Student: What are we starting from?

Tutor: The target is a helix-turn-helix conjugative transposon-like domain-containing protein from Brevibacillus: MSLLTLVKRAQNNDESAMVEIIERFEPKIRKSLRFTDISVREDIHQEIVFRMIKAVKSYRLANESNRLIDREPL

The binder is a nanobody, numbered sequentially along its chain: QVQLQESGGGLVQPGGSLTLSCAASGYTSPSYVIGWFRQAPGKENEGVAAINRLLGTTTYADSVKGRFTISRDNAKDTVYLRMNSLKPEDTAIYYCASARYRTLRPSEYSYWGQGTQVTVSS

Predicted complex (target, then binder):
Amino acid sequence: MSLLTLVKRAQNNDESAMVEIIERFEPKIRKSLRFTDISVREDIHQEIVFRMIKAVKSYRLANESNRLIDREPL
Amino acid sequence: QVQLQESGGGLVQPGGSLTLSCAASGYTSPSYVIGWFRQAPGKENEGVAAINRLLGTTTYADSVKGRFTISRDNAKDTVYLRMNSLKPEDTAIYYCASARYRTLRPSEYSYWGQGTQVTVSS
């Protein structure tokens, strides 16, 4: 299933789609944390995931042309 | 691996309250769901409540809605089950477990705690 399709589902409150998105990024999140102090690593991981959830929910699904009509500030 | 430890069980009178804790240790990603299950003598393992610790979404068995509240404290890596208006039929061993998706089906849970006894009796 494409990432774009998962994002559309997650934006419509499909919890399983959101979990799948998080799972796809999990290896990259773990890699970015491998030099982080073990005592705070889980806290930082959790913050990254919360930020990812917000980004997914706010992502604007547009056909790709970057048309000004389809873009809004923020 | 994730390890789960329940605590807070005990003996309580009908109508009383009790709060169970499920402390998680180890790295739990992507298994962000913690569920509470209970097994009374002679009965099948029954899902009680579950929470996705990331999304904050919850589900409850119909038999406990309005009486039980599942919550989380991510700073302490702990999930709580607050049980109010307890009845004798709530008597059981309560287990916490972890899974990827929020469900009350025990077969979907991969890691299980050892259980804590809750007894509701006069």

Student: What is the site like?

Tutor: It is a helical surface where the target's hydrophobic Met18, Val19, Ile22, Val49, Phe50 and Ile53 lie among polar residues such as Glu15, Glu23, Glu26 and Gln46. All structures and binding outcomes here are computed, not measured. The starting nanobody has no reliable modelled placement. It is our first reference, the best design so far, on which each step builds.

Student: What does P30N do, in the binder's CDR1?

Tutor: It is predicted to be harmless, but no help. Asparagine frees the backbone from proline's ring, yet the placement stays uncertain and Pro30 is kept.

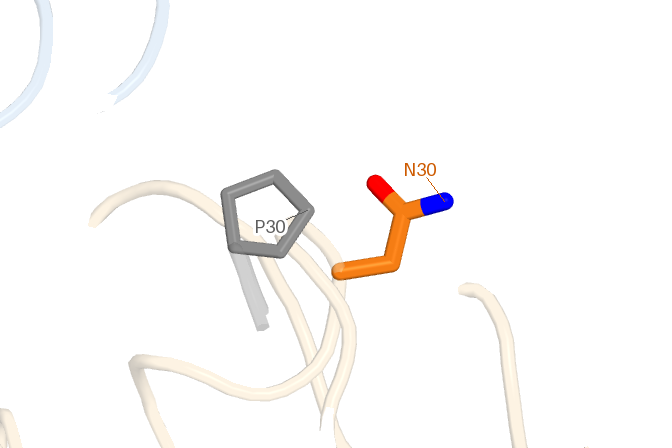
P30N, with the old binder laid onto the new pose, old side chain gray and new orange; target residues, blue in close-ups, are too distant to appear. Each close-up shows one of several predicted models, with close polar atoms joined by dashes; only those that persist from model to model count as bonds in the text.

Student: And L55E, in CDR2?

Tutor: It ranks lower. An added negative charge may suit this glutamate-rich site poorly, though without a trustworthy pose that is a guess.

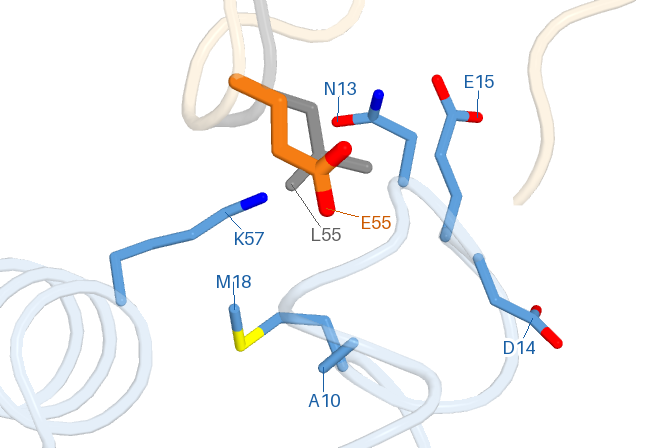
L55E, with the old binder laid onto the new pose, near target Asp14, Glu15, Met18 and Lys57.

Student: What about Y27W/L55V?

Tutor: The pair comes out behind in the prediction. It enlarges a CDR1 aromatic and shortens a CDR2 side chain, but there are still no dependable contacts to explain the result.

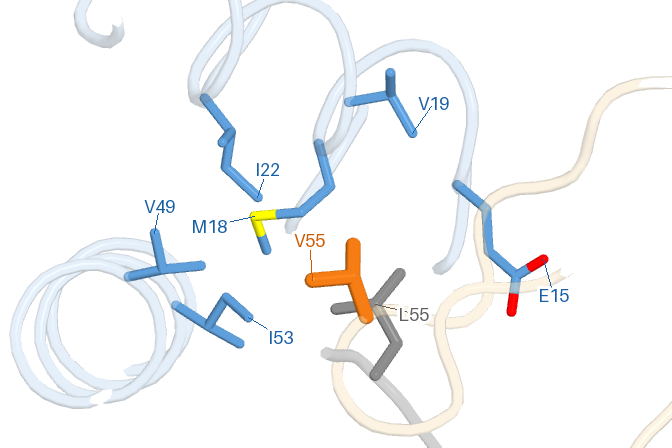
L55V near target Glu15, Met18, Val19 and Ile53.

Student: How does Y101L fare, in CDR3?

Tutor: Predicted binding is far stronger, and this becomes the reference. The nanobody now has a well-defined placement, with its Leu101 against the target's Ser16 and Val19. A compact nonpolar side chain probably fits this spot better than tyrosine's long ring and hydroxyl.

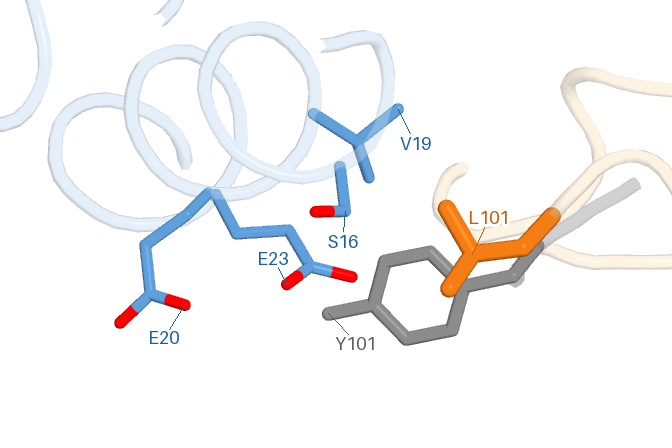
Y101L beside target Ser16, Val19, Glu20 and Glu23.

Student: What happens with L54I/L101Y/S110D?

Tutor: It ranks far lower. The binder's Leu54 rests on target Val49 and Phe50, whereas Ile54 meets Ile53 instead. Tyr101 still reaches Ser16 and Val19, but the binder's Tyr32 and Arg100 lose Val19, and its Asp77 nears the like-charged target Glu42. Asp110 makes no lasting contact. Given the previous step, tyrosine's return is a suspect, though the blame may be shared.

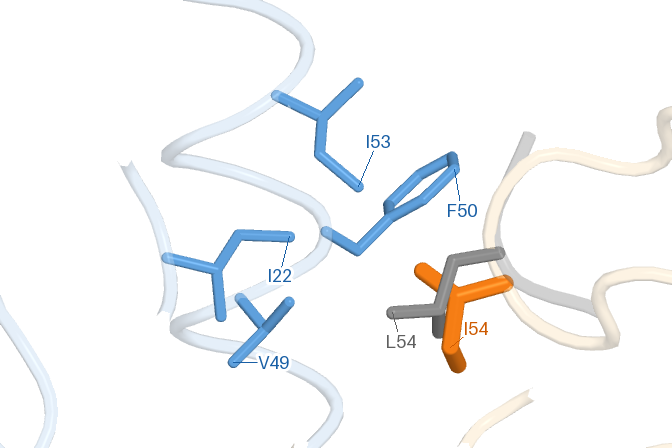
L54I among target Ile22, Val49, Phe50 and Ile53.

Student: And R100N/R102N, both in CDR3?

Tutor: This is predicted to be very harmful, and the placement becomes uncertain. The binder's Arg100 lies against target Val19 and forms a salt bridge with Glu23, while its Arg102 forms one with Glu15. Short, neutral asparagines can supply neither bridge, which is the likely problem, although we cannot tell which loss matters more.

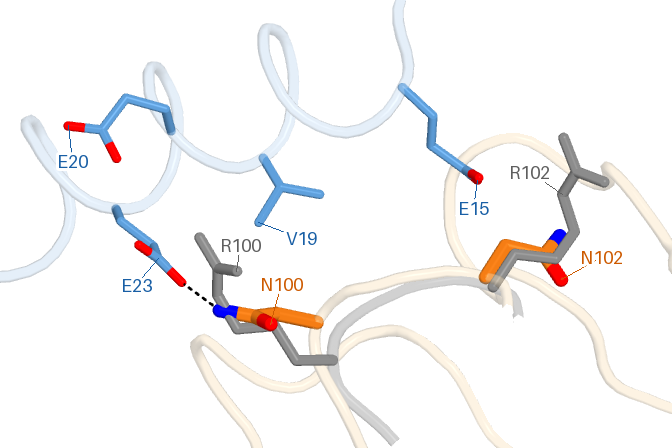
R100N/R102N near target Glu15, Val19, Glu20 and Glu23.

Student: What does S29F/L54V give?

Tutor: Much weaker predicted binding, with no dependable pose. In the reference, the binder's Ser29 touches target Glu26 and its Leu54 covers Val49 and Phe50. Phenylalanine may crowd the polar spot, or valine may fall short of the hydrophobic one.

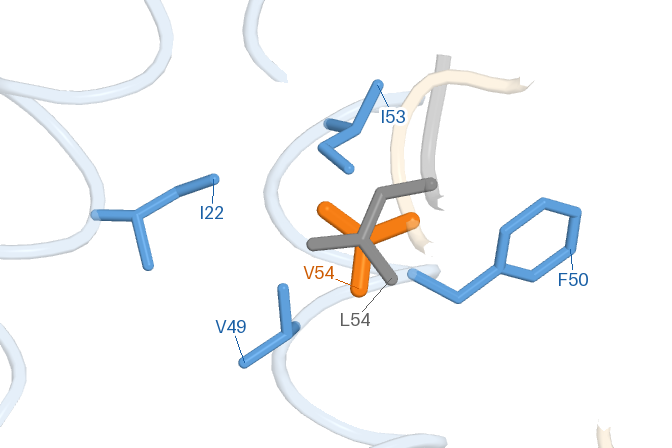
L54V near target Ile22, Val49, Phe50 and Ile53.

Student: How about R53M, in CDR2?

Tutor: It comes out ahead in the prediction and is the new reference. The binder's Arg53 only grazes target Gln46 and Phe50, and Met53 holds no lasting contact. The pose moves, bringing the binder's Pro30 onto target Glu26 and His45 and taking its Tyr32 off Val19, so the benefit appears indirect.

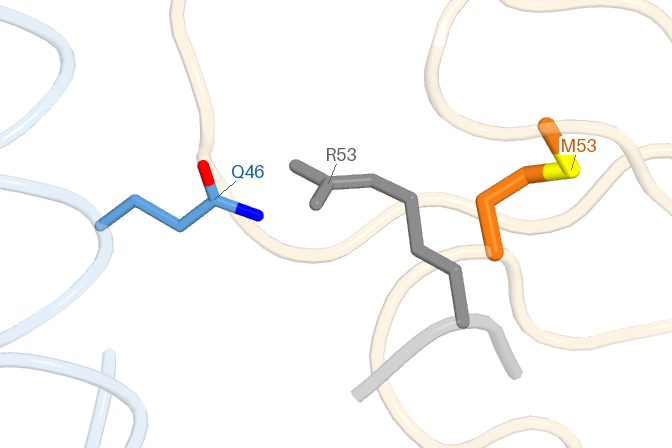
R53M near target Gln46.

Student: What about S29H/L54F/R102S?

Tutor: That ranks lower. The binder's His29, like the serine, has no stable partner, and its Phe54 keeps target Val49 and Phe50 while trading Ile53 for Gln46. Ser102 hydrogen-bonds to target Glu15, but the salt bridge is gone. The pose shifts, and the binder's Thr57 also loses its hydrogen bond to Glu15. A poorer hold on that glutamate is a plausible cause, but no substitution is isolated.

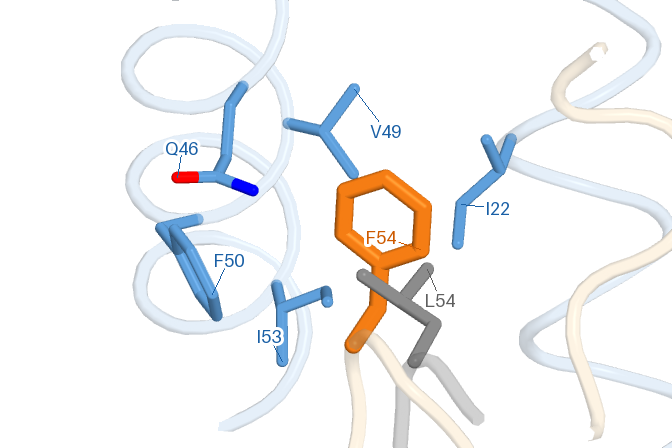
L54F among target Ile22, Gln46, Val49, Phe50 and Ile53.

Student: And S29H by itself?

Tutor: Predicted binding is far weaker, and the model no longer places the binder reliably. Ser29 has no persistent target contact in this reference, so lost contacts at that position do not explain the drop.

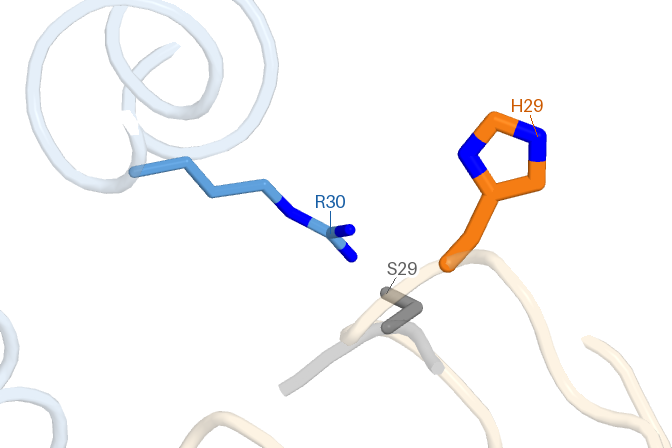
S29H near target Arg30.

Student: What if the substitutions are S29H/P30G?

Tutor: The design comes out behind in the prediction. In a shifted pose, the binder's His29 hydrogen-bonds to target Glu26 and lies against Arg30 and His45, perhaps allowed by glycine's flexibility. However, Gly30 gives up proline's contacts with Glu26 and His45, and the binder's Arg102 stops nestling against Glu15. New contacts need not mean a net gain.

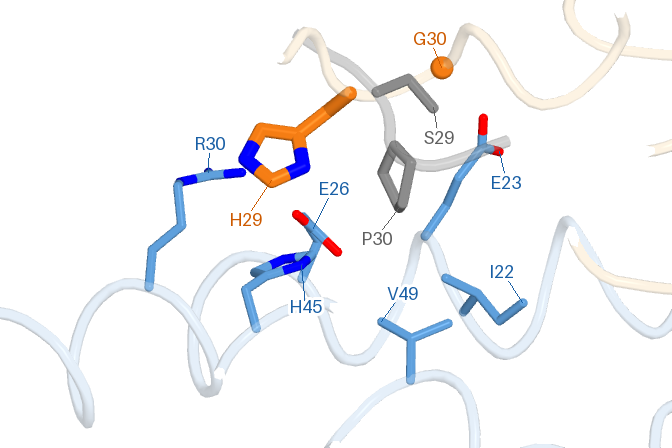
S29H/P30G near target Glu23, Glu26, Arg30 and His45.

Student: How does S29H/M53R/L54F do?

Tutor: It is predicted to be helpful and takes over as the reference. The binder's His29 has no stable partner, and its restored Arg53 just brushes target Gln46 and Phe50. Phe54 keeps leucine's contacts with target Val49, Phe50 and Ile53 and adds Gln46. As the pose adjusts, the binder's Tyr32 settles on Val19, Ile22 and Glu23. The broad ring at 54 may fill the hydrophobic patch better, but this step cannot apportion credit.

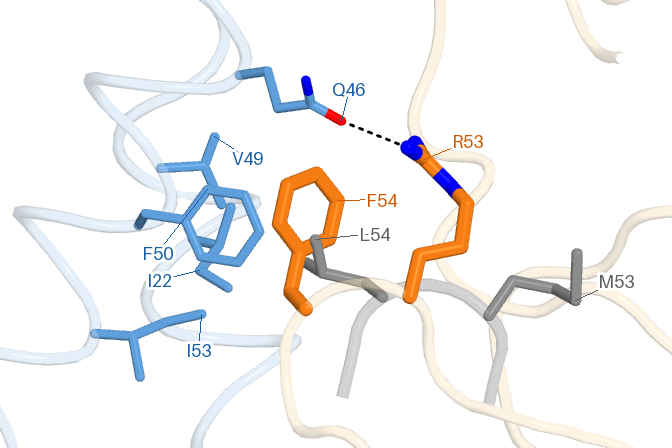
L54F/M53R beside target Gln46, Val49, Phe50 and Ile53.

Student: What about P30G/Y32W, in CDR1?

Tutor: It ranks higher, and both substitutions enter the reference. Gly30 loses proline's contact with target Glu23. The binder's Tyr32 touches Val19, Ile22 and Glu23 and hydrogen-bonds to Glu26; Trp32 leaves the glutamates and spans Met18, Val19, Ile22, Val49 and Ile53. Tryptophan's large face seems well suited to that nonpolar surface, though glycine may contribute too.

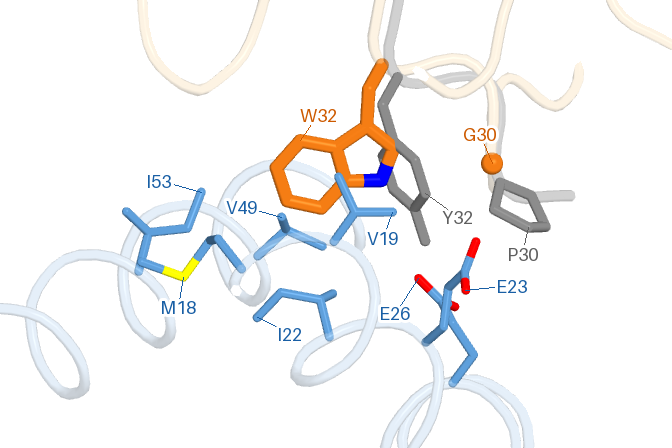
Y32W/P30G with target Met18, Val19, Ile22, Glu23, Val49 and Ile53.

Student: And T28S, in the same loop?

Tutor: It is predicted to be harmless, ranking about level, so the reference stays. The binder's Thr28 hydrogen-bonds to target Glu42, while Ser28 keeps no regular contact. That bond apparently adds little.

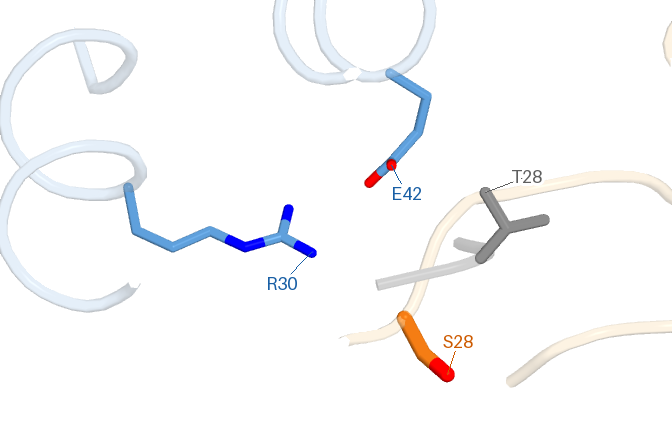
T28S near target Arg30 and Glu42.

Student: What does H29S/W32Y/L55I do?

Tutor: Predicted binding is weaker. In this reference the binder's His29 rests on target Glu26 and His45, whereas Ser29 merely skims Glu26 and Arg30. Tyr32 regains its hydrogen bond to Glu26 but loses Met18, Val49 and Ile53. The binder's Ile55 retains leucine's contacts with target Glu15 and Met18 but misses Ile53. Thinner hydrophobic coverage is a reasonable explanation, with each substitution's share unknown.

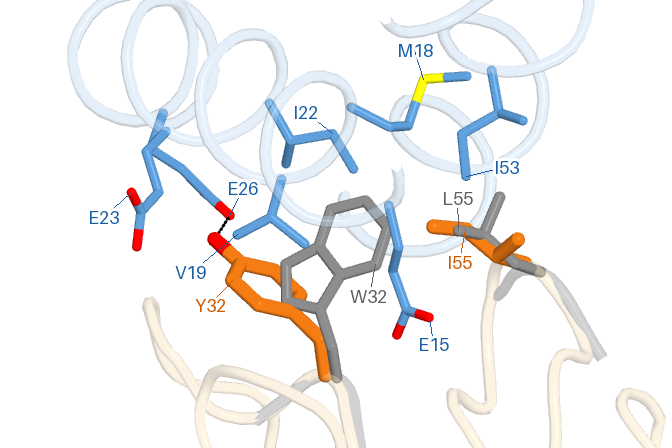
W32Y/L55I near target Glu15, Met18, Val19, Ile22, Glu26 and Ile53.

Student: And F54L?

Tutor: It comes out far behind in the prediction, so Phe54 stays. Where phenylalanine covers target Gln46, Val49, Phe50 and Ile53, leucine reaches just Ile22 and Val49. The binder's Trp32 also slips off Met18, Val49 and Ile53 toward Glu23. This lone substitution shows that Phe54 matters in this design, probably both by covering the patch and by keeping the tryptophan in place.

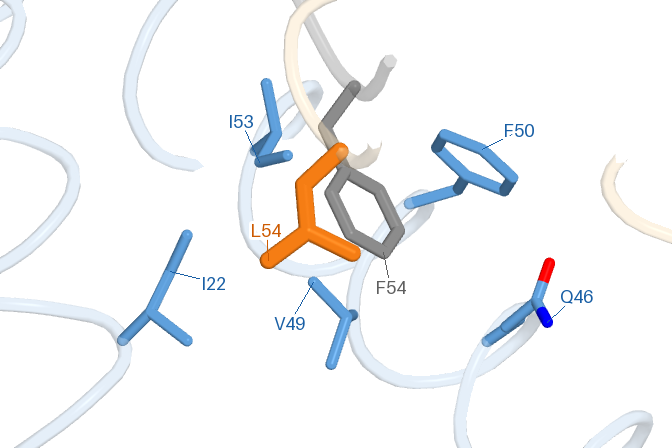
F54L among target Ile22, Gln46, Val49, Phe50 and Ile53.

Student: Which design is best overall?

Tutor: The current reference, carrying S29H/P30G/Y32W/L54F/Y101L. It ranks far above the start and has a confidently predicted interface: QVQLQESGGGLVQPGGSLTLSCAASGYTHGSWVIGWFRQAPGKENEGVAAINRFLGTTTYADSVKGRFTISRDNAKDTVYLRMNSLKPEDTAIYYCASARLRTLRPSEYSYWGQGTQVTVSS

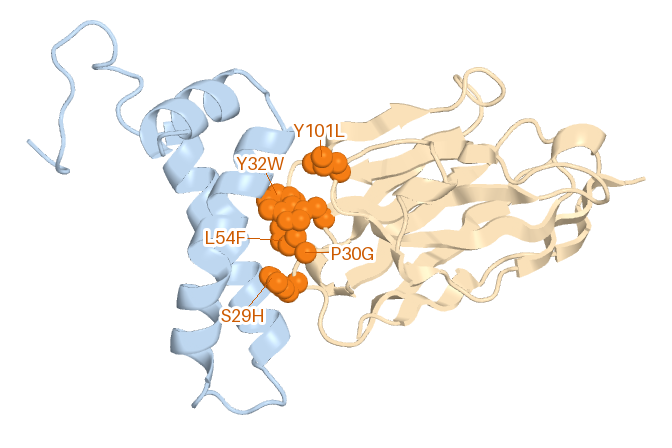
The whole final complex, target pale blue and binder pale orange, with side chains that differ from the start as orange spheres.

Student: So what does this target want from a binder?

Tutor: The predictions favor large hydrophobic side chains over the target's Met18, Val19, Ile22, Val49, Phe50 and Ile53, supplied by the binder's Trp32 and Phe54, with Leu55 alongside. They favor a compact Leu101 against target Ser16 and Val19, flanked by Arg100 and Arg102 to pair with target Glu23 and Glu15. Binder Asn52 and Thr57 also hydrogen-bond to Glu15, though neither is varied here. The clearest support is for Leu101 and Phe54, each tested alone. Binder position 28 tolerates serine, while the choices at 29, 30 and 53 seem to depend on their surroundings.

The predictions argue against tyrosine at binder position 101, neutralizing both CDR3 arginines, and shrinking Phe54 to leucine beside Trp32. Less firmly, they discourage glutamate or the beta-branched valine and isoleucine at 55.